The target was the hyperosmotically inducible periplasmic protein (RpoS-dependent stationary phase protein) from Phenylobacterium.

Target sequence: MRPAPGGAAWGFQFARHPMDDKALQEAVAQAVERLSDGAPVAASVAGGVVTLTGAVQDEMRRTVIEQELLRLPEVLDVRNHLHVAAPVGDLRTQLRILLETHDVDAGGIVIEEADGALTLSGTATGWFDRDAAERLAWTLPGVASVTNRIVLPPGAVEPDDGSAGLPS

Starting minibinder: DRREESALVAIFLSAFRRRFKRTGDREGARREVVAIYREFRDLYGDLAERAYRLAVRYFDELERRLQ

All structures and binding changes here were computed, and none was checked by experiment.

The first mutant combined p.Leu54Ile and p.Tyr58Asp, and its predicted recognition of the target improved over the starting design. Binder Tyr58 had rested against target Trp127, Phe128 and Asp131. Aspartate kept both aromatic neighbours and formed a salt bridge with target Arg135, which lost its pairing with binder Glu5. The new Ile54 also packed against Arg135, which leucine had only grazed. Either substitution could have helped, and both went into the baseline.

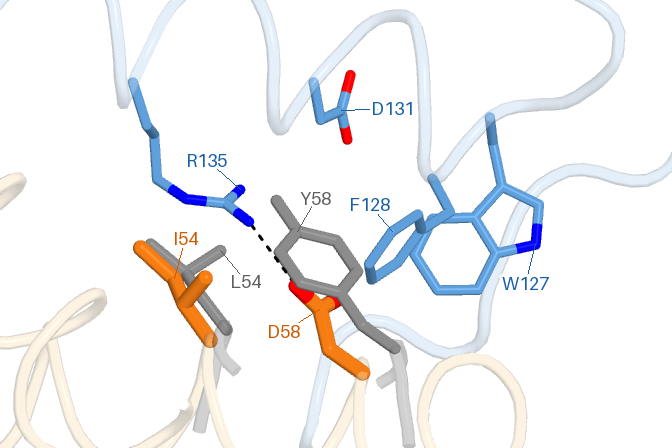
Binder p.Tyr58Asp and p.Leu54Ile beside target Trp127, Phe128, Asp131 and Arg135, with old side chains gray, new ones orange and target residues blue. Each close-up shows one of several predicted models, with close polar atoms joined by dashes; the text goes by what most predictions agree on, which may be fewer bonds.

With p.Glu32Asp, p.Ala35Glu and p.Glu39Leu added, the complex was predicted to be tighter than the baseline. Binder Glu39 had paired with target Arg34 but sat near the like charge of target Glu68. Leucine instead nestled against target Val64, Glu68 and Arg71, plausibly trading repulsion for nonpolar packing. Binder Asp32 and Glu35 made no lasting target contact, though that doesn't exclude a contribution. All three were carried forward.

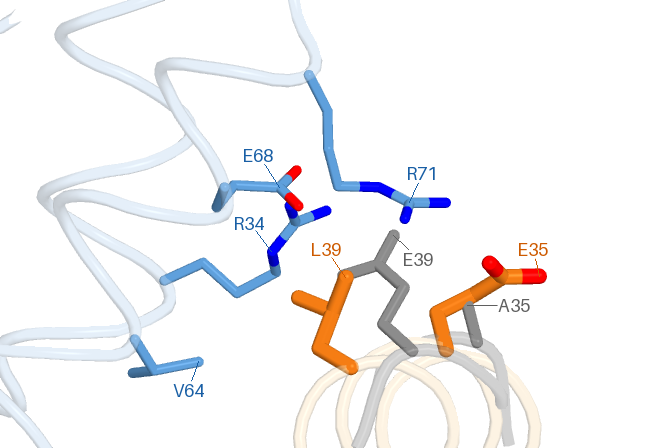
Binder p.Glu39Leu and p.Ala35Glu with target Arg34, Val64, Glu68 and Arg71.

The combination of p.Ser6Ala, p.Ile11Leu and p.Arg38Glu was predicted to weaken binding sharply, and was dropped. Binder positions 6 and 11 kept their respective partners, target Arg135 and Arg61. Position 38, however, lost its hydrogen bond to the backbone of target Ser168, and binder Val34 and Tyr37 came off target Pro167. That suggested a loosened hold on the target's tail, although binder Arg2 also lost its salt bridge to target Glu134.

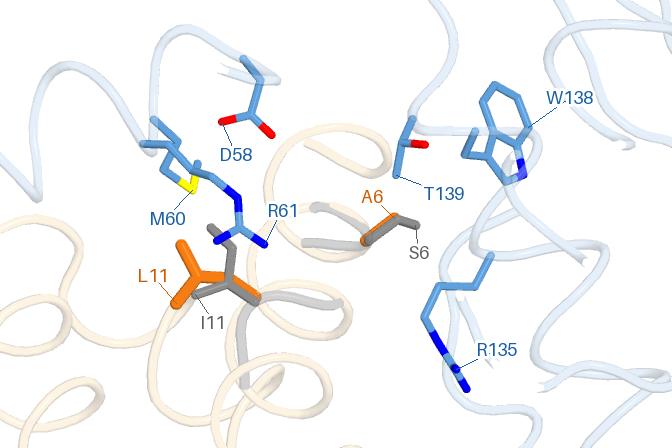
Binder p.Ser6Ala and p.Ile11Leu with target Met60, Arg61, Arg135 and Thr139.

Carrying p.Arg2Leu, p.Ser6Gly and p.Arg57Ala, the binder formed a weaker modelled interaction than the baseline. Replacing the arginines removed salt bridges to target Glu134 and Asp131, and the small Ala57 hardly reached target Trp127 and Pro159. Glycine gave up most of serine's contact with target Arg135, and it also tends to destabilize helices. Any of these might have contributed, and none of the substitutions was kept.

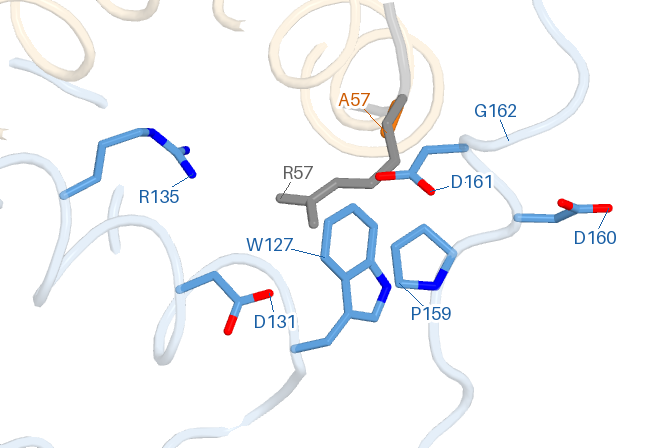
Binder p.Arg57Ala among target Trp127, Asp131, Arg135 and Pro159.

Together, p.Arg2Ile, p.Ala7Ser and p.Leu62Arg pushed predicted binding downward, so the baseline stayed. Like leucine, isoleucine at binder position 2 lay against target Trp138 but could not pair with Glu134. Binder Arg62 retained target Phe128 while losing Asp103, and Ser7 remained as marginal as alanine. Binder Asp58 also lost its bridge to target Arg135, making lost charge pairing a reasonable suspect.

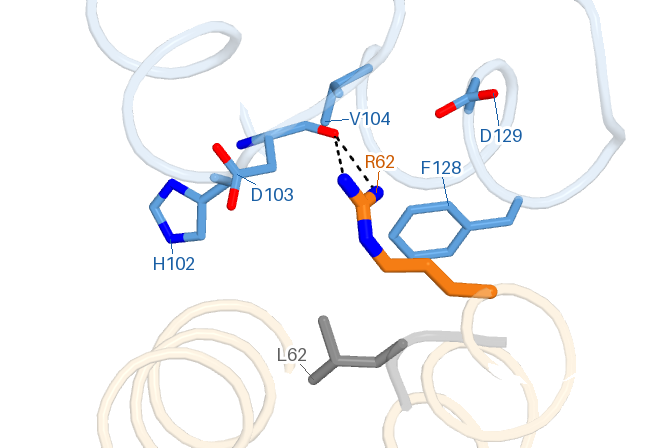
Binder p.Leu62Arg near target His102, Asp103, Phe128 and Asp129.

The mutant with p.Arg65Gly and p.Leu66Phe had a far looser computed grip and was discarded. Binder Arg65 had hydrogen-bonded to the backbone of target Asp103, lain against Phe128 and paired with Asp129. Arginine suits such a spot because it offers both a long stem for packing and a charged, hydrogen-donating tip. Glycine offered neither, and new contacts from binder Phe66 and Lys21 to target Asp103 apparently fell short of compensating.

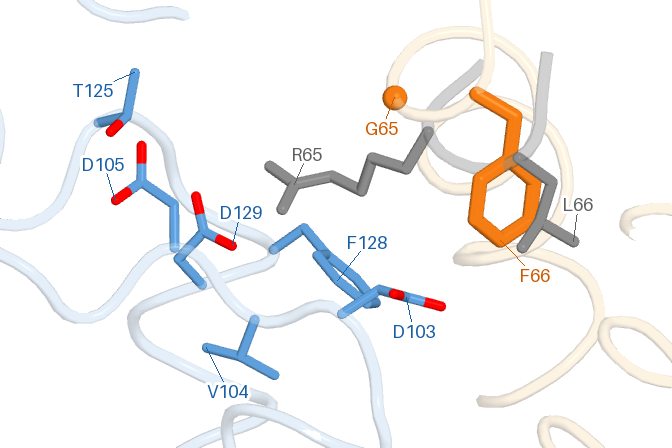
Binder p.Arg65Gly and p.Leu66Phe with target Asp103, Phe128 and Asp129.

In the mutant bearing p.Arg3Trp, p.Val9Tyr and p.Asp58Phe, predicted recognition was poorer than in the baseline. The aromatics did find partners: binder Trp3 reached target Met60 and Thr139, Tyr9 hydrogen-bonded to target Asp131, and Phe58 spread onto target Asp131 and Pro159. But position 58 lost its salt bridge to target Arg135, and binder Leu39 slipped off target Val64. The added bulk may have disturbed the overall fit, and the set was left behind.

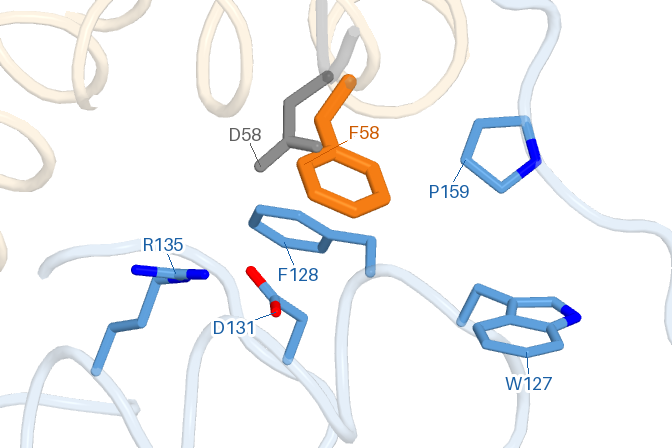
Binder p.Asp58Phe beside target Trp127, Phe128, Asp131, Arg135 and Pro159.

With p.Arg17Asn and p.Arg38Leu, the complex was expected to be much looser, and neither was retained. Binder Arg17 had formed a salt bridge with target Asp103 and a hydrogen bond to the His102 backbone, whereas the shorter, neutral asparagine only brushed Asp103. Binder Leu38 had no side-chain donor for the backbone of target Ser168. The binder probably lost anchorage at both sites, though their costs could not be separated.

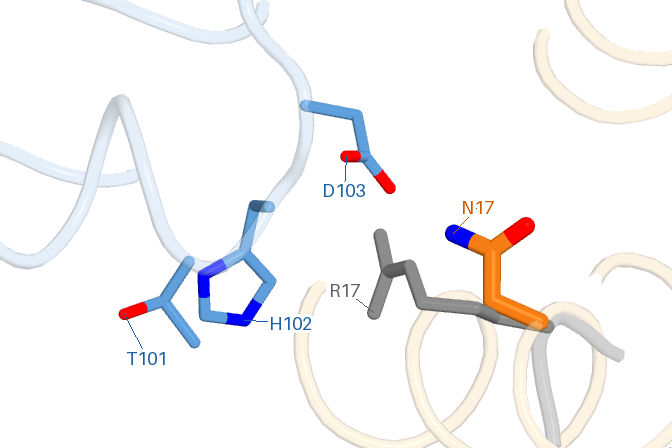
Binder p.Arg17Asn next to target Thr101, His102 and Asp103.

In the calculations, p.Ser14Arg with p.Arg53Tyr weakened binding greatly, and the baseline stood. Binder Arg14 replaced serine's hydrogen bond to target Asp37 with a salt bridge and reached target His102, while Tyr53 kept target Leu166 and added Pro167. Those gains don't explain the result. Possibly the trouble was that Arg14 approached the positive target Arg61 and competed with binder Arg17, which lost its hydrogen bond to target His102.

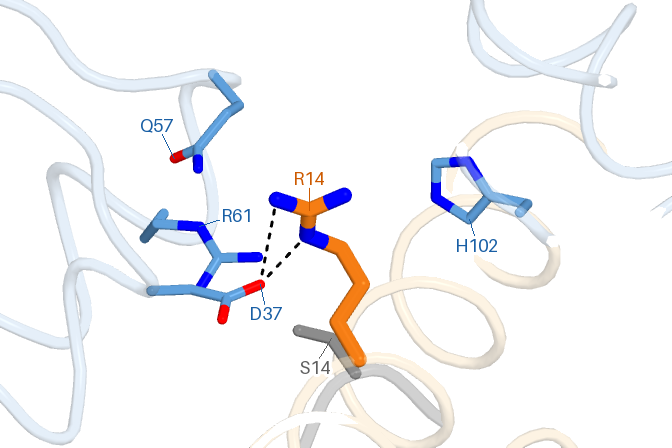
Binder p.Ser14Arg with target Asp37, Gln57, Arg61 and His102.

Carrying p.Ala7Lys, p.Leu8Met and p.Lys21Arg, the binder made a stronger predicted interaction than the baseline. Binder Ala7 had scarcely reached target Met60 and Thr139, and the longer lysine packed against both. Binder Met8 preserved leucine's contact with target Met60. At position 21, arginine formed a salt bridge to target Asp103 where lysine had had no stable partner. Extra reach seemed the likely benefit, and this mutant became the baseline.

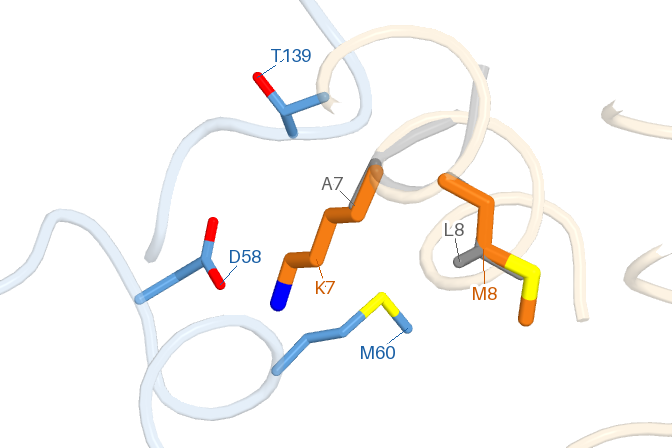
Binder p.Ala7Lys and p.Leu8Met beside target Asp58, Met60 and Thr139.

Basically, p.Ser6Ala with p.Asp42Glu left predicted binding about where it was. Binder Ala6 sat against target Arg135 as serine had, while Glu42 lost aspartate's salt bridge to target Arg71. That bridge may have been worth little, as is common when water competes for the charges. The baseline was kept, but the tolerance of alanine hinted that the earlier drop with p.Ser6Ala came from its companion substitutions.

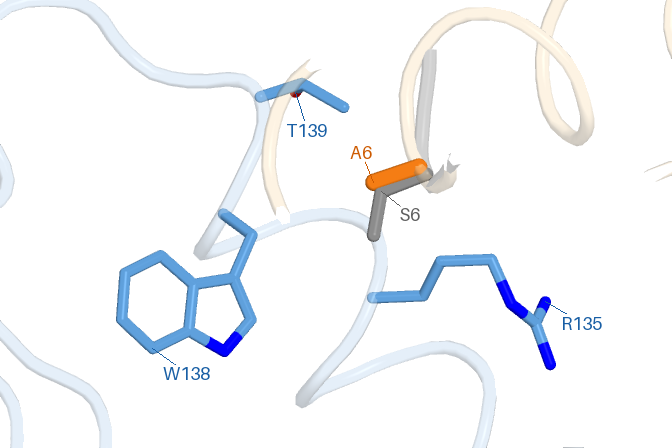
Binder p.Ser6Ala near target Arg135, Trp138 and Thr139.

With p.Ile11Val, p.Arg18Met and p.Ile36Val, the modelled grip was not appreciably tighter or looser. The smaller binder Val11 kept target Arg61 but lost Met60, and Val36 largely withdrew from target Arg34 and Leu35. Binder Met18 gave up arginine's salt bridge to target Glu33 and settled against Arg34. New packing of binder Ala15 on target Arg34 and binder Phe40 on target Met60 may have offset the losses. The baseline did not change.

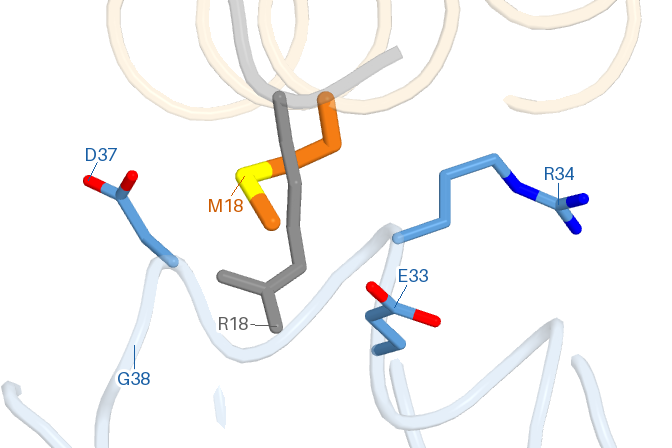
Binder p.Arg18Met with target Glu33, Arg34, Asp37 and Gly38.

In the mutant combining p.Met8Phe, p.Leu39Gln and p.Ile54Trp, computed recognition was far poorer than in the baseline. Binder Gln39 hydrogen-bonded to target Arg71 and the Gln67 backbone but abandoned leucine's packing against Val64, Gln67 and Glu68. Binder Phe8 stayed on target Met60, and Trp54 pressed against target Asp131, Ala132 and Arg135. Either the lost nonpolar contact or crowding by the large rings could have been responsible, and all three were dropped.

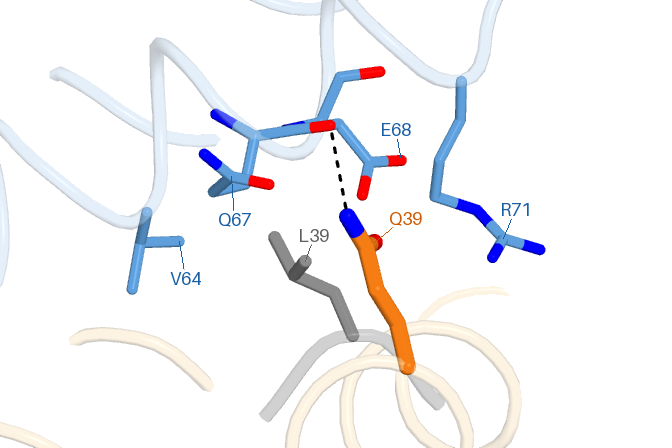
Binder p.Leu39Gln among target Val64, Gln67, Glu68 and Arg71.

The complex bearing p.Leu43His, p.Arg53Ile and p.Arg57Ile was predicted to be much looser, so the baseline remained. Binder Ile57 still lay against target Trp127 and Pro159, but it lost the salt bridge to Asp131 and put a nonpolar group beside target Asp161. Binder His43 kept little of leucine's contact with target Gln67. Ile53 held on to target Leu166, though neighbouring binder Tyr52 let go of it. Several losses probably added up.

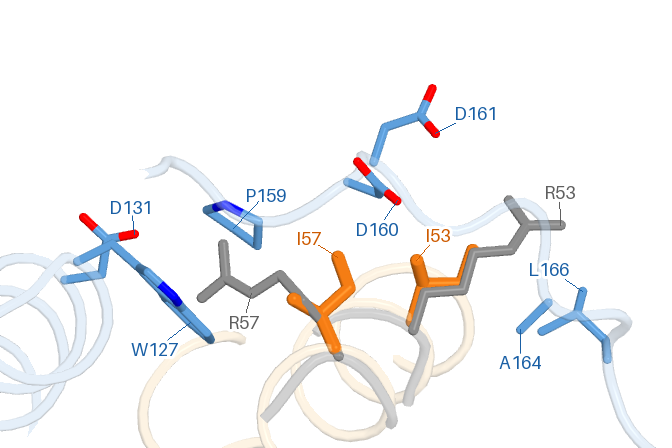
Binder p.Arg57Ile and p.Arg53Ile with target Trp127, Asp131, Pro159, Asp161 and Leu166.

Pairing p.Lys7Ala with p.Leu39Arg was predicted to weaken binding, and neither was adopted. Returning binder position 7 to alanine undid most of its packing on target Met60 and Thr139. Binder Arg39 gained a salt bridge to target Glu68, but lost Val64 and Gln67 and came close to the positive Arg71. Since that target patch carried both charges, glutamate and arginine had each met a like charge there, which may explain why leucine suited it.

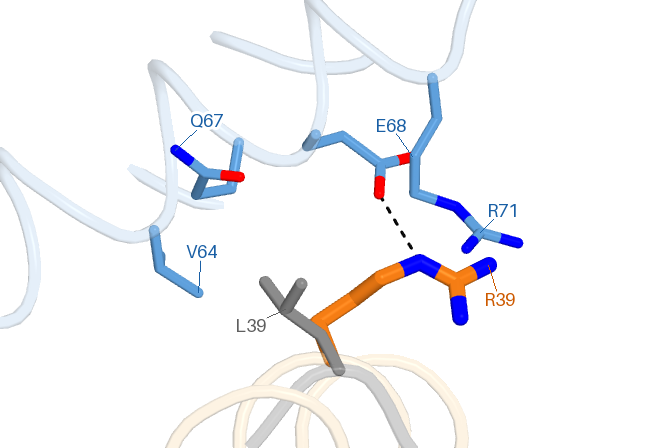
Binder p.Leu39Arg beside target Val64, Gln67, Glu68 and Arg71.

Carrying p.Arg2Leu and p.Arg65Leu, the binder formed a weaker computed interaction than the baseline, which was retained. The leucines preserved packing against target Trp138 and Phe128, respectively. What disappeared were the salt bridges to target Glu134 and Asp129 and the hydrogen bond to the Asp103 backbone. This suggested that, at one or both positions, a greasy side chain could not stand in for arginine's charged tip.

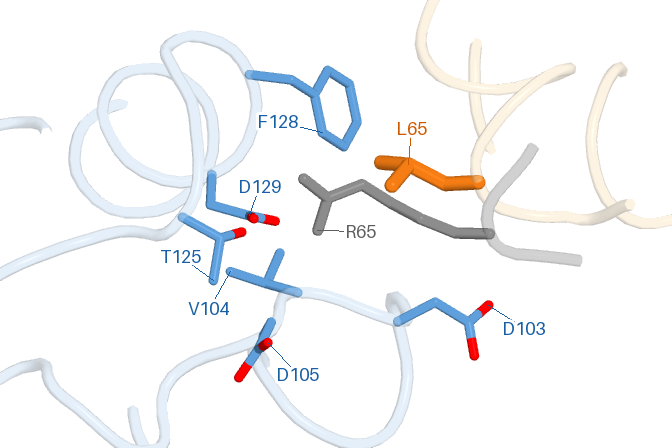
Binder p.Arg65Leu near target Asp103, Phe128 and Asp129.

Taken together, p.Tyr44Asn, p.Arg57Met and p.Arg65Asn pushed predicted binding steeply downward, and the mutant was set aside. It could not be placed reliably on the target, so its contacts were unknown. In the baseline, binder Tyr44 had covered target Met60 and Val64, while binder Arg57 and Arg65 had paired with target Asp131 and Asp129. Removing all these side chains at once may have left too little to define a binding orientation.

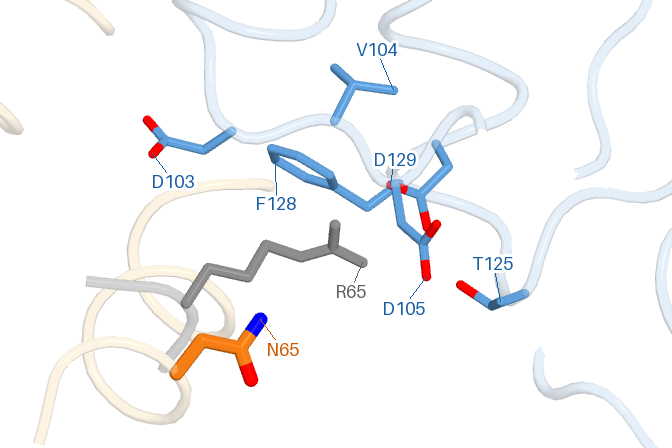
Binder p.Arg65Asn, overlaid on the baseline's pose, with target Asp103, Phe128 and Asp129.

The best design overall carried p.Ala7Lys, p.Leu8Met, p.Lys21Arg, p.Glu32Asp, p.Ala35Glu, p.Glu39Leu, p.Leu54Ile and p.Tyr58Asp. It was predicted to bind far better than the start, with a confidently modelled interface.

Final sequence: DRREESKMVAIFLSAFRRRFRRTGDREGARRDVVEIYRLFRDLYGDLAERAYRIAVRDFDELERRLQ

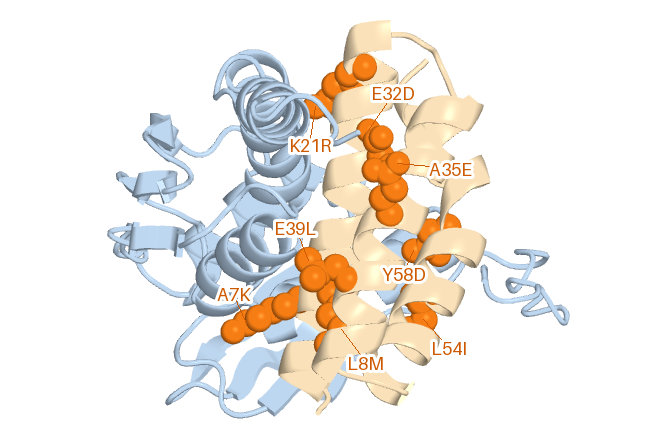
The whole final complex, with the target pale blue, the binder pale orange and side chains that differ from the start as orange spheres.

So what did this target want? Substitutions always came in groups, so preferences at single positions remained inferences. The predictions favored binder arginines facing the target's acidic residues: Arg2 at Glu134, Arg17 and Arg21 at Asp103, Arg57 at Asp131, and Arg65 at Asp129. Several also lay against target rings, namely Trp138, His102, Trp127 and Phe128. Keeping binder Arg38 as a hydrogen-bond donor to the target's tail was favored too, alongside binder Val34, Tyr37, Tyr52 and Arg53 packing around target Leu166 and Pro167.

Around target Met60 and Val64, the predictions favored side chains with ample nonpolar surface: binder Leu39, Met8, Phe40, Tyr44 and the long stem of Lys7. Near target Arg135 they favored the compact binder pair Ile54 and Asp58, although the aspartate's salt bridge did not persist in the final model. Binder positions 18, 36 and 42 appeared more forgiving.

The predictions argued against replacing the anchoring arginines, putting a charged or polar residue at binder position 39, adding large aromatics near target Arg135, or bringing a positive charge at binder position 14 close to target Arg61. Extra contacts alone were a poor guide, since several mutants gained new partners and were still predicted to bind more weakly.